Designing a minibinder for endoribonuclease YbeY

The target is endoribonuclease YbeY from Gemmatimonadota.

Target sequence: MTDVHVDVATDGVRSPVARERVAQLARDVLRAERVRAAELSITFVAVERMAALNWTHLRHRGPTDIITFELPPAVPGAPVAGDIYIAPDVARENAARAGIGVREEIARLVVHGVLHALGHEHPEDEARTTSPMWRRQERLLDRLWNAREAVR

Starting binder sequence: MSSSAFSFSFIFLFLRRYQRRFLSYLRWLLRKLSEASDNGDEESAEEIKELIESAFEKHYEFIRLFLEAYESGDYEEVVKILIKYRSSF

In silico complex, binder last:
């Protein structure tokens, strides 16, 4: 029996991608990763809220595009949990800098956050984009988002 | 003193997510208990009962700390408590 729940909300901002599309992408990533039980939340927040979260929990100053609170299972086999916060205004700035659409950048952050919630890791420096997690992230993004957007 | 960085609606979102996580874990444990009982695995059944008891103890501890922080208006502390106790399951 599959017991996967993904909750998507906004707090003071609009999501560039419809909430159901975000939830479906997250479920598709979980299925591709063979996760049978999970409780994930994804919240789109204003940059001020992101900065508050970043400071309150991580003691980092300023906002970032995404924070993932990885919640490992209390016992082996219990449902995976994770809380993902995305600042769409930071994502919009990053997308513009990279020359891509904001909707693709949001989708990338969703895939990234789900993989982090599952315990995947990457370096914080320049080696990030050559890491196994980054390569898996980009393959999933292409298959589960980019290819499907081209048909829509 | 209160912080405007964390509105009531934002705290309530965290509270709902805490509640969902606790109930999801409890539901999963109850399913495992039924499976162990159906298989006659008394050792596993007892271990699962202990996990259920521990989950309720953590939940009651959360209730006390949440109410204390919320009544004092320390909404930053409320968020810290919600994050901490959600990770207990």
């Amino acid at each position: 029996m599959t017991d996967v729940h993904v909750d998507v909300a906004t707090d003071g901002v609009r999501s560039p991608v419809a909430r159901e599309r975000v939830a479906q992408l997250a479920r598709d990533v979980l299925r591709a990763e063979r996760v049978r039980a999970a409780e994930l939340s994804i919240t789109f927040v204003a940059v001020e809220r992101m900065a508050a979260l970043n400071w309150t929990h991580l003691r980092h100053r300023g906002p970032t595009d995404i924070i993932t609170f990885e919640l490992p299972p209390a016992v082996p086999g219990a449902p995976v949990a994770g809380d993902i916060y995305i600042a769409p205004d930071v994502a919009r700035e990053n997308a513009a800098r990279a020359g891509i659409g904001v909707r693709e950048e949001i989708a990338r952050l969703v895939v990234h956050g789900v993989l982090h919630a599952l315990g995947h890791e990457h370096p914080e420096d320049e080696a990030r984009t050559t890491s196994p997690m980054w390569r898996r992230q980009e393959r999933l993004l292409d298959r589960l988002w980019n290819a499907r957007e081209a048909v829509r | 003193m209160s912080s405007s960085a964390f509105s009531f609606s934002f705290i309530f979102l965290f509270l709902r997510r805490y509640q969902r996580r606790f109930l999801s874990y409890l539901r999963w444990l109850l399913r495992k208990l039924s499976e162990a009982s159906d298989n006659g695995d008394e050792e596993s059944a007892e271990e699962i009962k202990e996990l259920i008891e521990s989950a309720f103890e953590k939940h009651y501890e959360f209730i006390r700390l949440f109410l204390e922080a919320y009544e004092s208006g320390d909404y930053e502390e409320v968020v810290k408590i919600l994050i901490k106790y959600r990770s207990s399951f």

All structures and outcomes here are computed predictions, not experimental measurements.

1. Problem: The starting binder is the reference until a variant outscores it. What comes of changing tryptophan 28 to phenylalanine in its first helix? Solution: The variant scores level with the reference and is not kept. The smaller ring loses target Val75 but still lies against Gly77, Ala78 and Pro79, which apparently suffices.

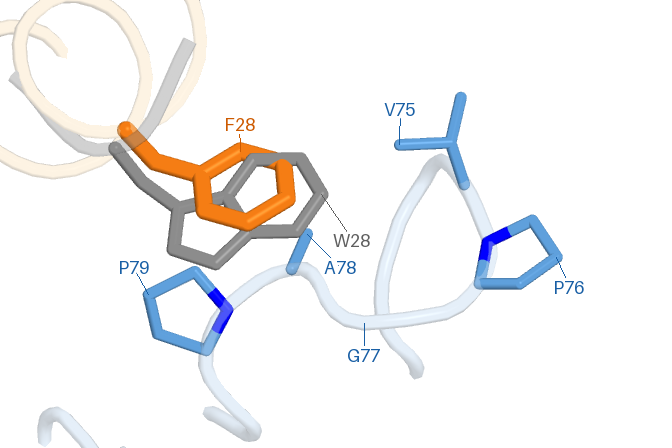
Tryptophan 28 to phenylalanine beside target Val75 to Pro79, with the old side chain gray, the new one orange and target residues blue. Throughout, dashed lines are the polar contacts of just the one model drawn; only those that persist from model to model count as bonds in the text.

2. Problem: How does serine 7 to glutamate, in the binder's opening loop, fare? Solution: It is predicted to be tolerated, leaving the reference in place. A glancing contact with target Arg49 becomes a salt bridge. However, binder Ala5 loses its backbone hydrogen bond to Arg49 and binder Phe6 leaves target Ala52, perhaps cancelling the gain.

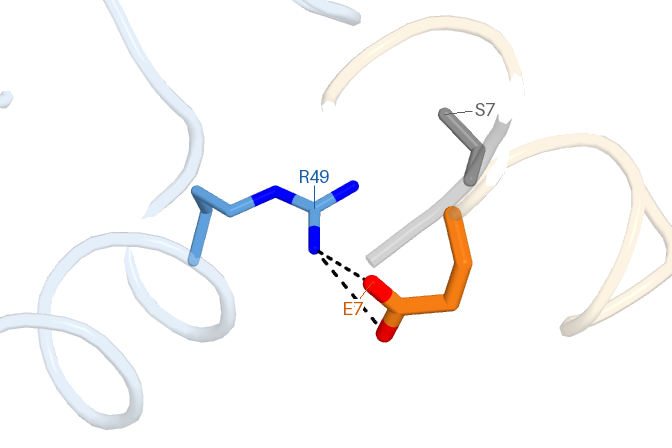
Serine 7 to glutamate, with target Arg49.

3. Problem: What if the binder takes phenylalanine 10 to glutamate, arginine 31 to lysine and isoleucine 83 to asparagine together? Solution: The variant scores below the reference and is dropped. No reliable placement on the target emerges. Originally, Phe10 rests on target Asp11, Arg49 and Leu53, Arg31 pairs with target Asp3, and Ile83 meets target Phe69. Making two hydrophobic contacts polar is plausibly costly, but no change is isolated.

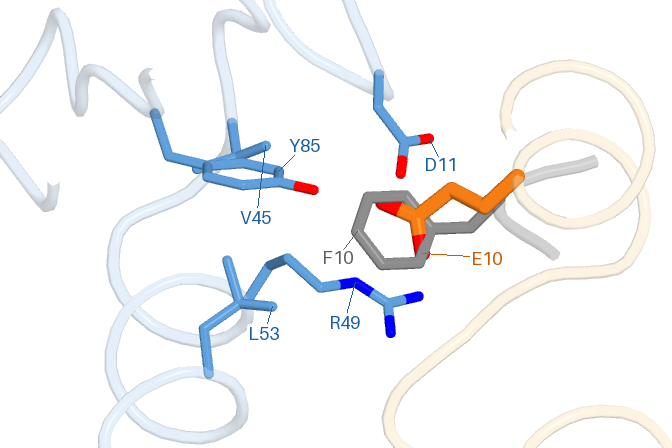
Phenylalanine 10 to glutamate, with target Asp11, Arg49, Leu53 and Tyr85.

4. Problem: How does the first helix respond to arginine 20 to leucine, tyrosine 25 to tryptophan and arginine 31 to methionine? Solution: The calculation disfavors this set, so it is discarded. The neutral replacements cannot make the arginines' salt bridges to target Glu39 and Asp3, and tryptophan adds bulk where tyrosine meets target Ala74 and Ala78. Any of these might matter, but the modelled complex is too uncertain to say.

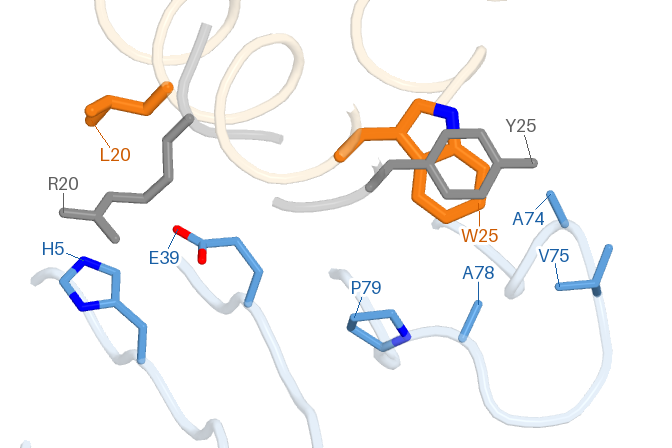
Tyrosine 25 to tryptophan and arginine 20 to leucine, with target Glu39, Ala74 and Ala78.

5. Problem: What does phenylalanine 14 to methionine do in the same helix? Solution: Predicted binding is stronger, and this variant becomes the reference. Methionine only grazes target Tyr85, against which the ring was packed, while binder Arg17 gains a hydrogen bond to the backbone of target Ile42. A flexible side chain may let the helix settle better.

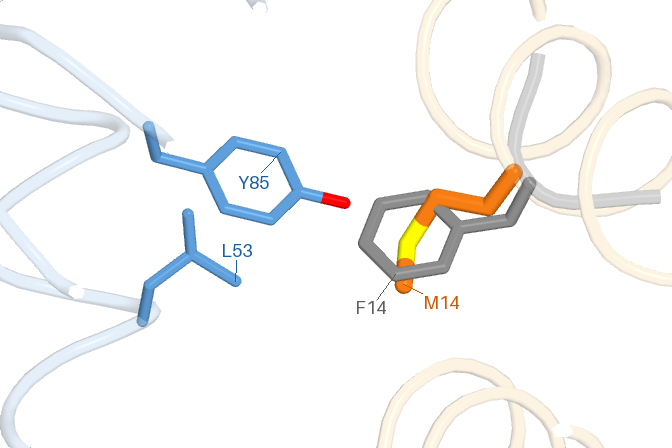
Phenylalanine 14 to methionine, with target Leu53 and Tyr85.

6. Problem: Does arginine 31 to valine, late in the first helix, matter? Solution: The score is essentially unchanged, and arginine stays. In this reference Arg31 no longer holds its starting salt bridge, and valine finds no lasting partner either, so there seems little to lose.

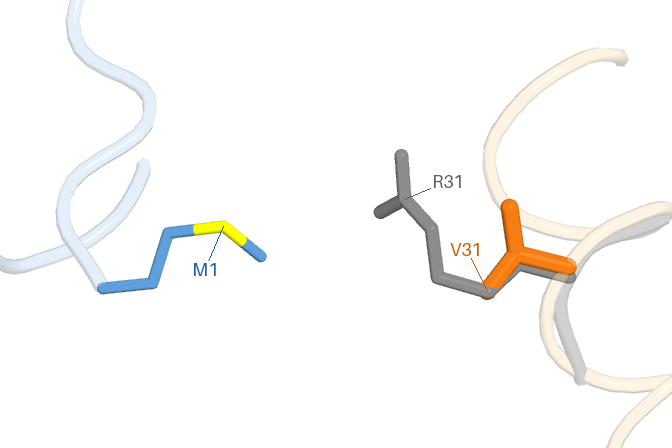
Arginine 31 to valine, with target Met1.

7. Problem: What follows from arginine 86 to lysine in the binder's tail? Solution: The variant ties with the reference and is not adopted. Both side chains lie against target Leu71 and Asp83 and form a salt bridge with the aspartate, so either positive group appears to serve.

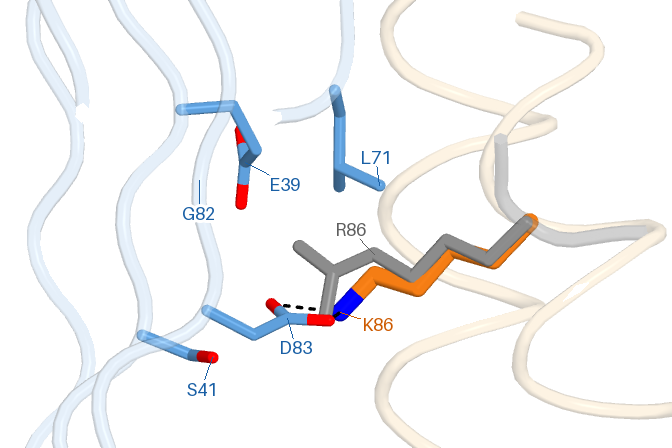
Arginine 86 to lysine, with target Leu71 and Asp83.

8. Problem: And methionine 1 to asparagine, at the binder's amino terminus? Solution: The calculation is indifferent, so the reference stands. Neither residue touches the target consistently, which probably explains the result.

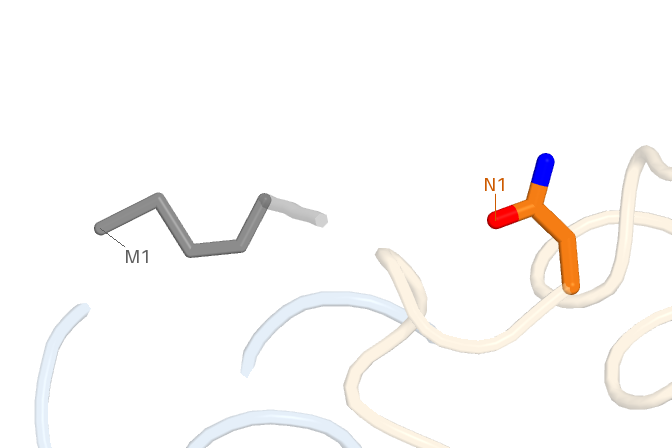
Methionine 1 to asparagine, with the old binder overlaid on the new pose and no target residue near enough to draw.

9. Problem: How does phenylalanine 89 to arginine, at the carboxyl terminus, compare? Solution: It is superior by the score and is carried forward. Phenylalanine merely brushes target Ala74, whereas arginine lies along Leu71 and Ala74 and hydrogen-bonds to the backbone of Pro79. Binder Arg86 moves to target Phe69 and the Glu70 backbone, while binder Arg21 takes over the salt bridge with target Asp83. A long chain with a hydrogen-donating tip seems to suit this loop's exposed carbonyls.

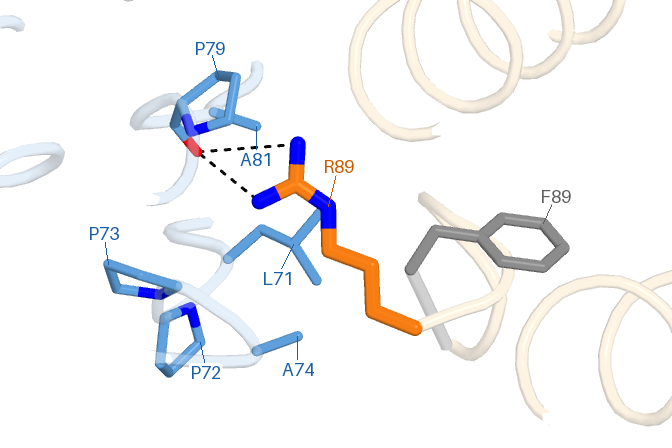
Phenylalanine 89 to arginine, with target Leu71, Ala74 and Pro79.

10. Problem: What is the effect of serine 7 to proline in the opening loop? Solution: The variant scores far below the reference and is rejected. Serine by now hydrogen-bonds to target Arg49, while proline can only rest against it. Farther away, binder Arg20 and Ser24 lose their packing on target Glu39, and binder Tyr25 leaves target Ala74. Since glutamate was tolerated earlier, proline's rigid backbone or lack of a polar side chain may be responsible.

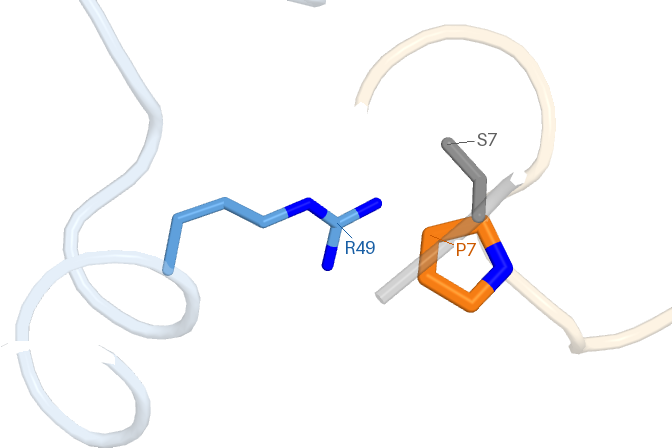
Serine 7 to proline, with target Arg49.

11. Problem: What happens with arginine 17 to asparagine, midway along the first helix? Solution: The change is predicted to be advantageous and joins the reference. Arginine's salt bridge to target Asp7 and hydrogen bonds to Ile42 and Thr43 give way to hydrogen bonds with Ser41 and Asp83. Binder Arg20 leaves target His5 and picks up Asp7, while binder Leu13 shifts from target Ala9 to Thr43. A short amide may fit these strands better while a neighbor supplies the charge.

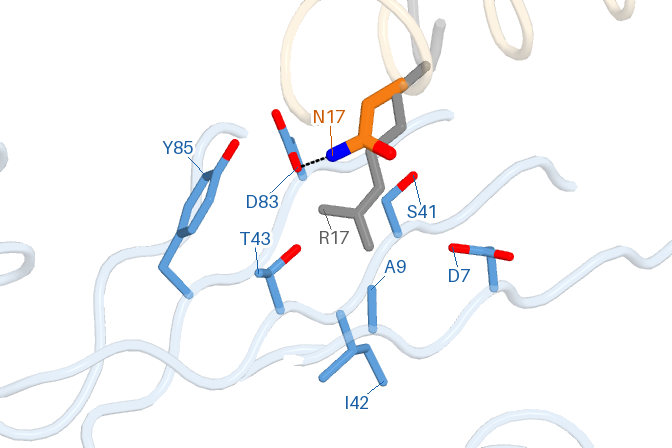
Arginine 17 to asparagine, with target Asp7, Ser41, Thr43 and Asp83.

12. Problem: How do leucine 13 to asparagine, leucine 51 to phenylalanine and serine 87 to histidine fare together in the binder? Solution: The combination is inferior by the score and is set aside. Asn13 replaces packing on target Thr43 with a hydrogen bond, Phe51 keeps target Val75, and His87 keeps target Leu71 while bonding to the Glu70 backbone. Meanwhile, binder Asn17 loses its hydrogen bond to target Asp83, and binder Arg21 its packing there. These losses may outweigh the new bonds, though no single change can be blamed.

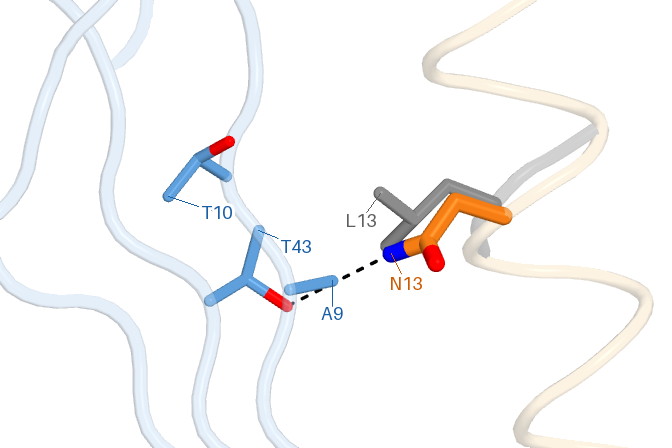
Leucine 13 to asparagine, with target Ala9, Thr10 and Thr43.

13. Problem: What results when the binder combines phenylalanine 6 to tyrosine, tryptophan 28 to phenylalanine and lysine 80 to alanine? Solution: The calculation favors the variant, which becomes the reference. Tyr6 retains the ring's packing on target Arg49, Ala52 and Leu53, adding hydrogen bonds to Thr56 and the backbones of Ala52 and Leu53. Phe28 preserves the loop packing but loses a hydrogen bond to target Gly77. Ala80 largely withdraws from target Thr56 and removes a positive charge near Arg59, while binder Glu76 gains a hydrogen bond to Thr56. Phe28 alone was neutral earlier, so the hydroxyl and reduced repulsion are likelier contributors, but neither is isolated.

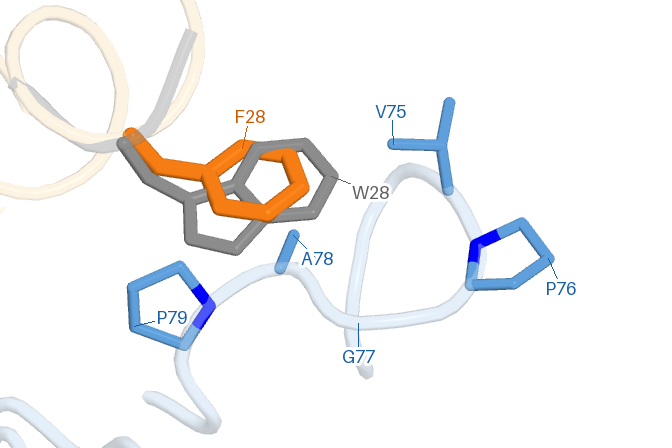
Tryptophan 28 to phenylalanine, with target Val75, Gly77, Ala78 and Pro79.

14. Problem: How does arginine 86 to glutamine affect the binder's tail? Solution: Predicted binding is about the same, and arginine is retained. Glutamine gives up target Phe69, Leu71 and the Glu70 backbone to rest on Asp83, while binder Arg20 gains a hydrogen bond to target Ser41. Positive charge appears optional at position 86.

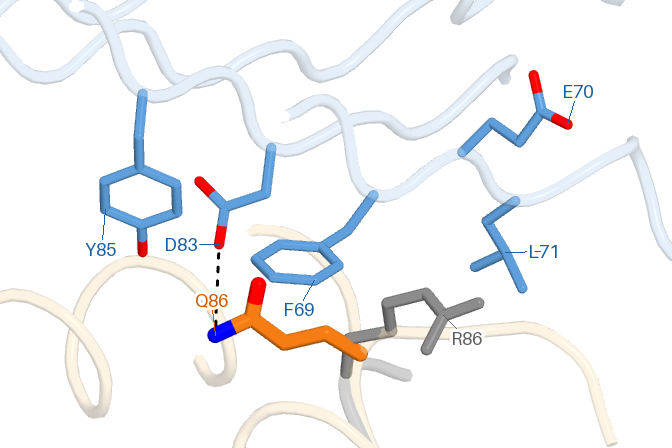
Arginine 86 to glutamine, with target Phe69, Glu70, Leu71 and Asp83.

15. Problem: What about leucine 13 to histidine in the first helix? Solution: It scores on a par with the reference and is not kept. Histidine maintains the packing on target Thr43 and adds a hydrogen bond to it. The cost of shedding water from a polar ring may offset that bond.

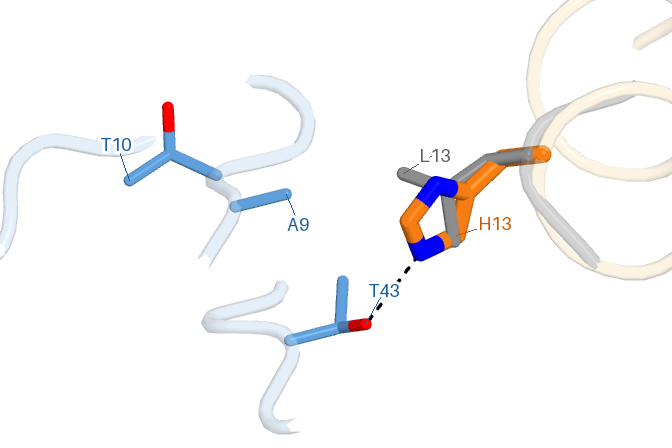
Leucine 13 to histidine, with target Ala9, Thr10 and Thr43.

16. Problem: Does alanine 5 to methionine, in the opening loop, alter the prediction? Solution: It is predicted to be tolerated, and the reference remains. The backbone hydrogen bond to target Arg49 persists, and the longer side chain reaches target Ala52, apparently to little benefit.

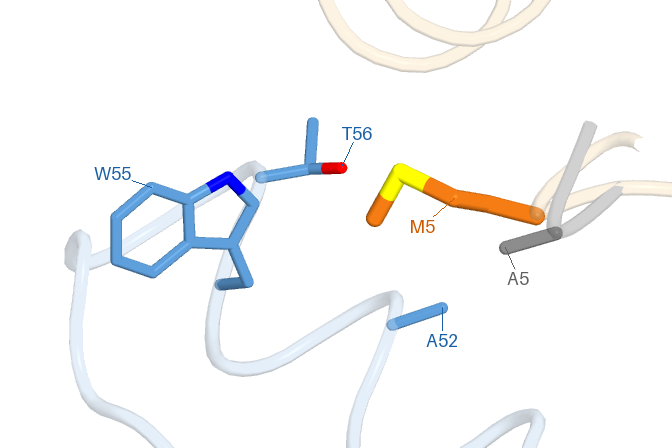
Alanine 5 to methionine, with target Ala52, Trp55 and Thr56.

The best design is variant 13, which scores far above the start and has a confidently predicted interface. It carries Tyr6, Met14, Asn17, Phe28, Ala80 and Arg89.

Final binder sequence: MSSSAYSFSFIFLMLRNYQRRFLSYLRFLLRKLSEASDNGDEESAEEIKELIESAFEKHYEFIRLFLEAYESGDYEEVVAILIKYRSSR

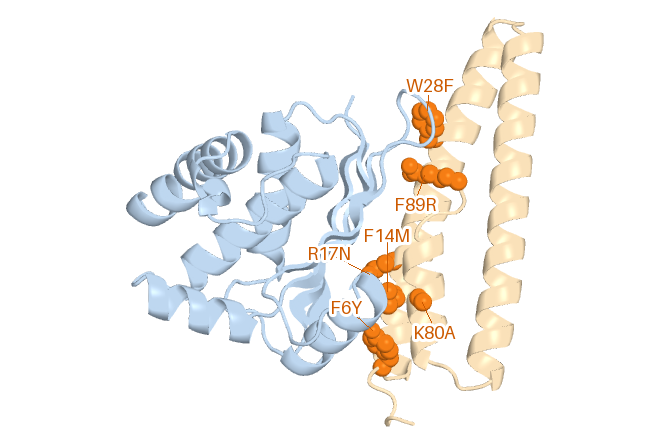
The final complex, with the target pale blue, the binder pale orange and side chains that differ from the start as orange spheres.

Against the target's Arg49 to Thr56 helix, the predictions favor aromatic rings at binder positions 6 and 10, with a hydroxyl at 6 and serine at 7. Near target Arg59, the favored design has glutamate at 76 and a small neutral residue at 80. Over the target's strands, it has flexible methionine at 14, a short amide at 17, and arginines at 20 and 21 for target Asp7, Glu39 and Asp83.

The target's Leu71 to Pro79 loop is covered by binder rings at 25 and 28, leucine at 51 and the backbone-bonding arginine at 89, with binder Ile83 on target Phe69. Binder positions 1, 5, 13, 31 and 86 tolerate the single changes tried. The predictions argue most clearly against proline at 7. Less certainly, since the changes came in groups, they discourage polar residues at 10 and 83 and loss of the charge at 20.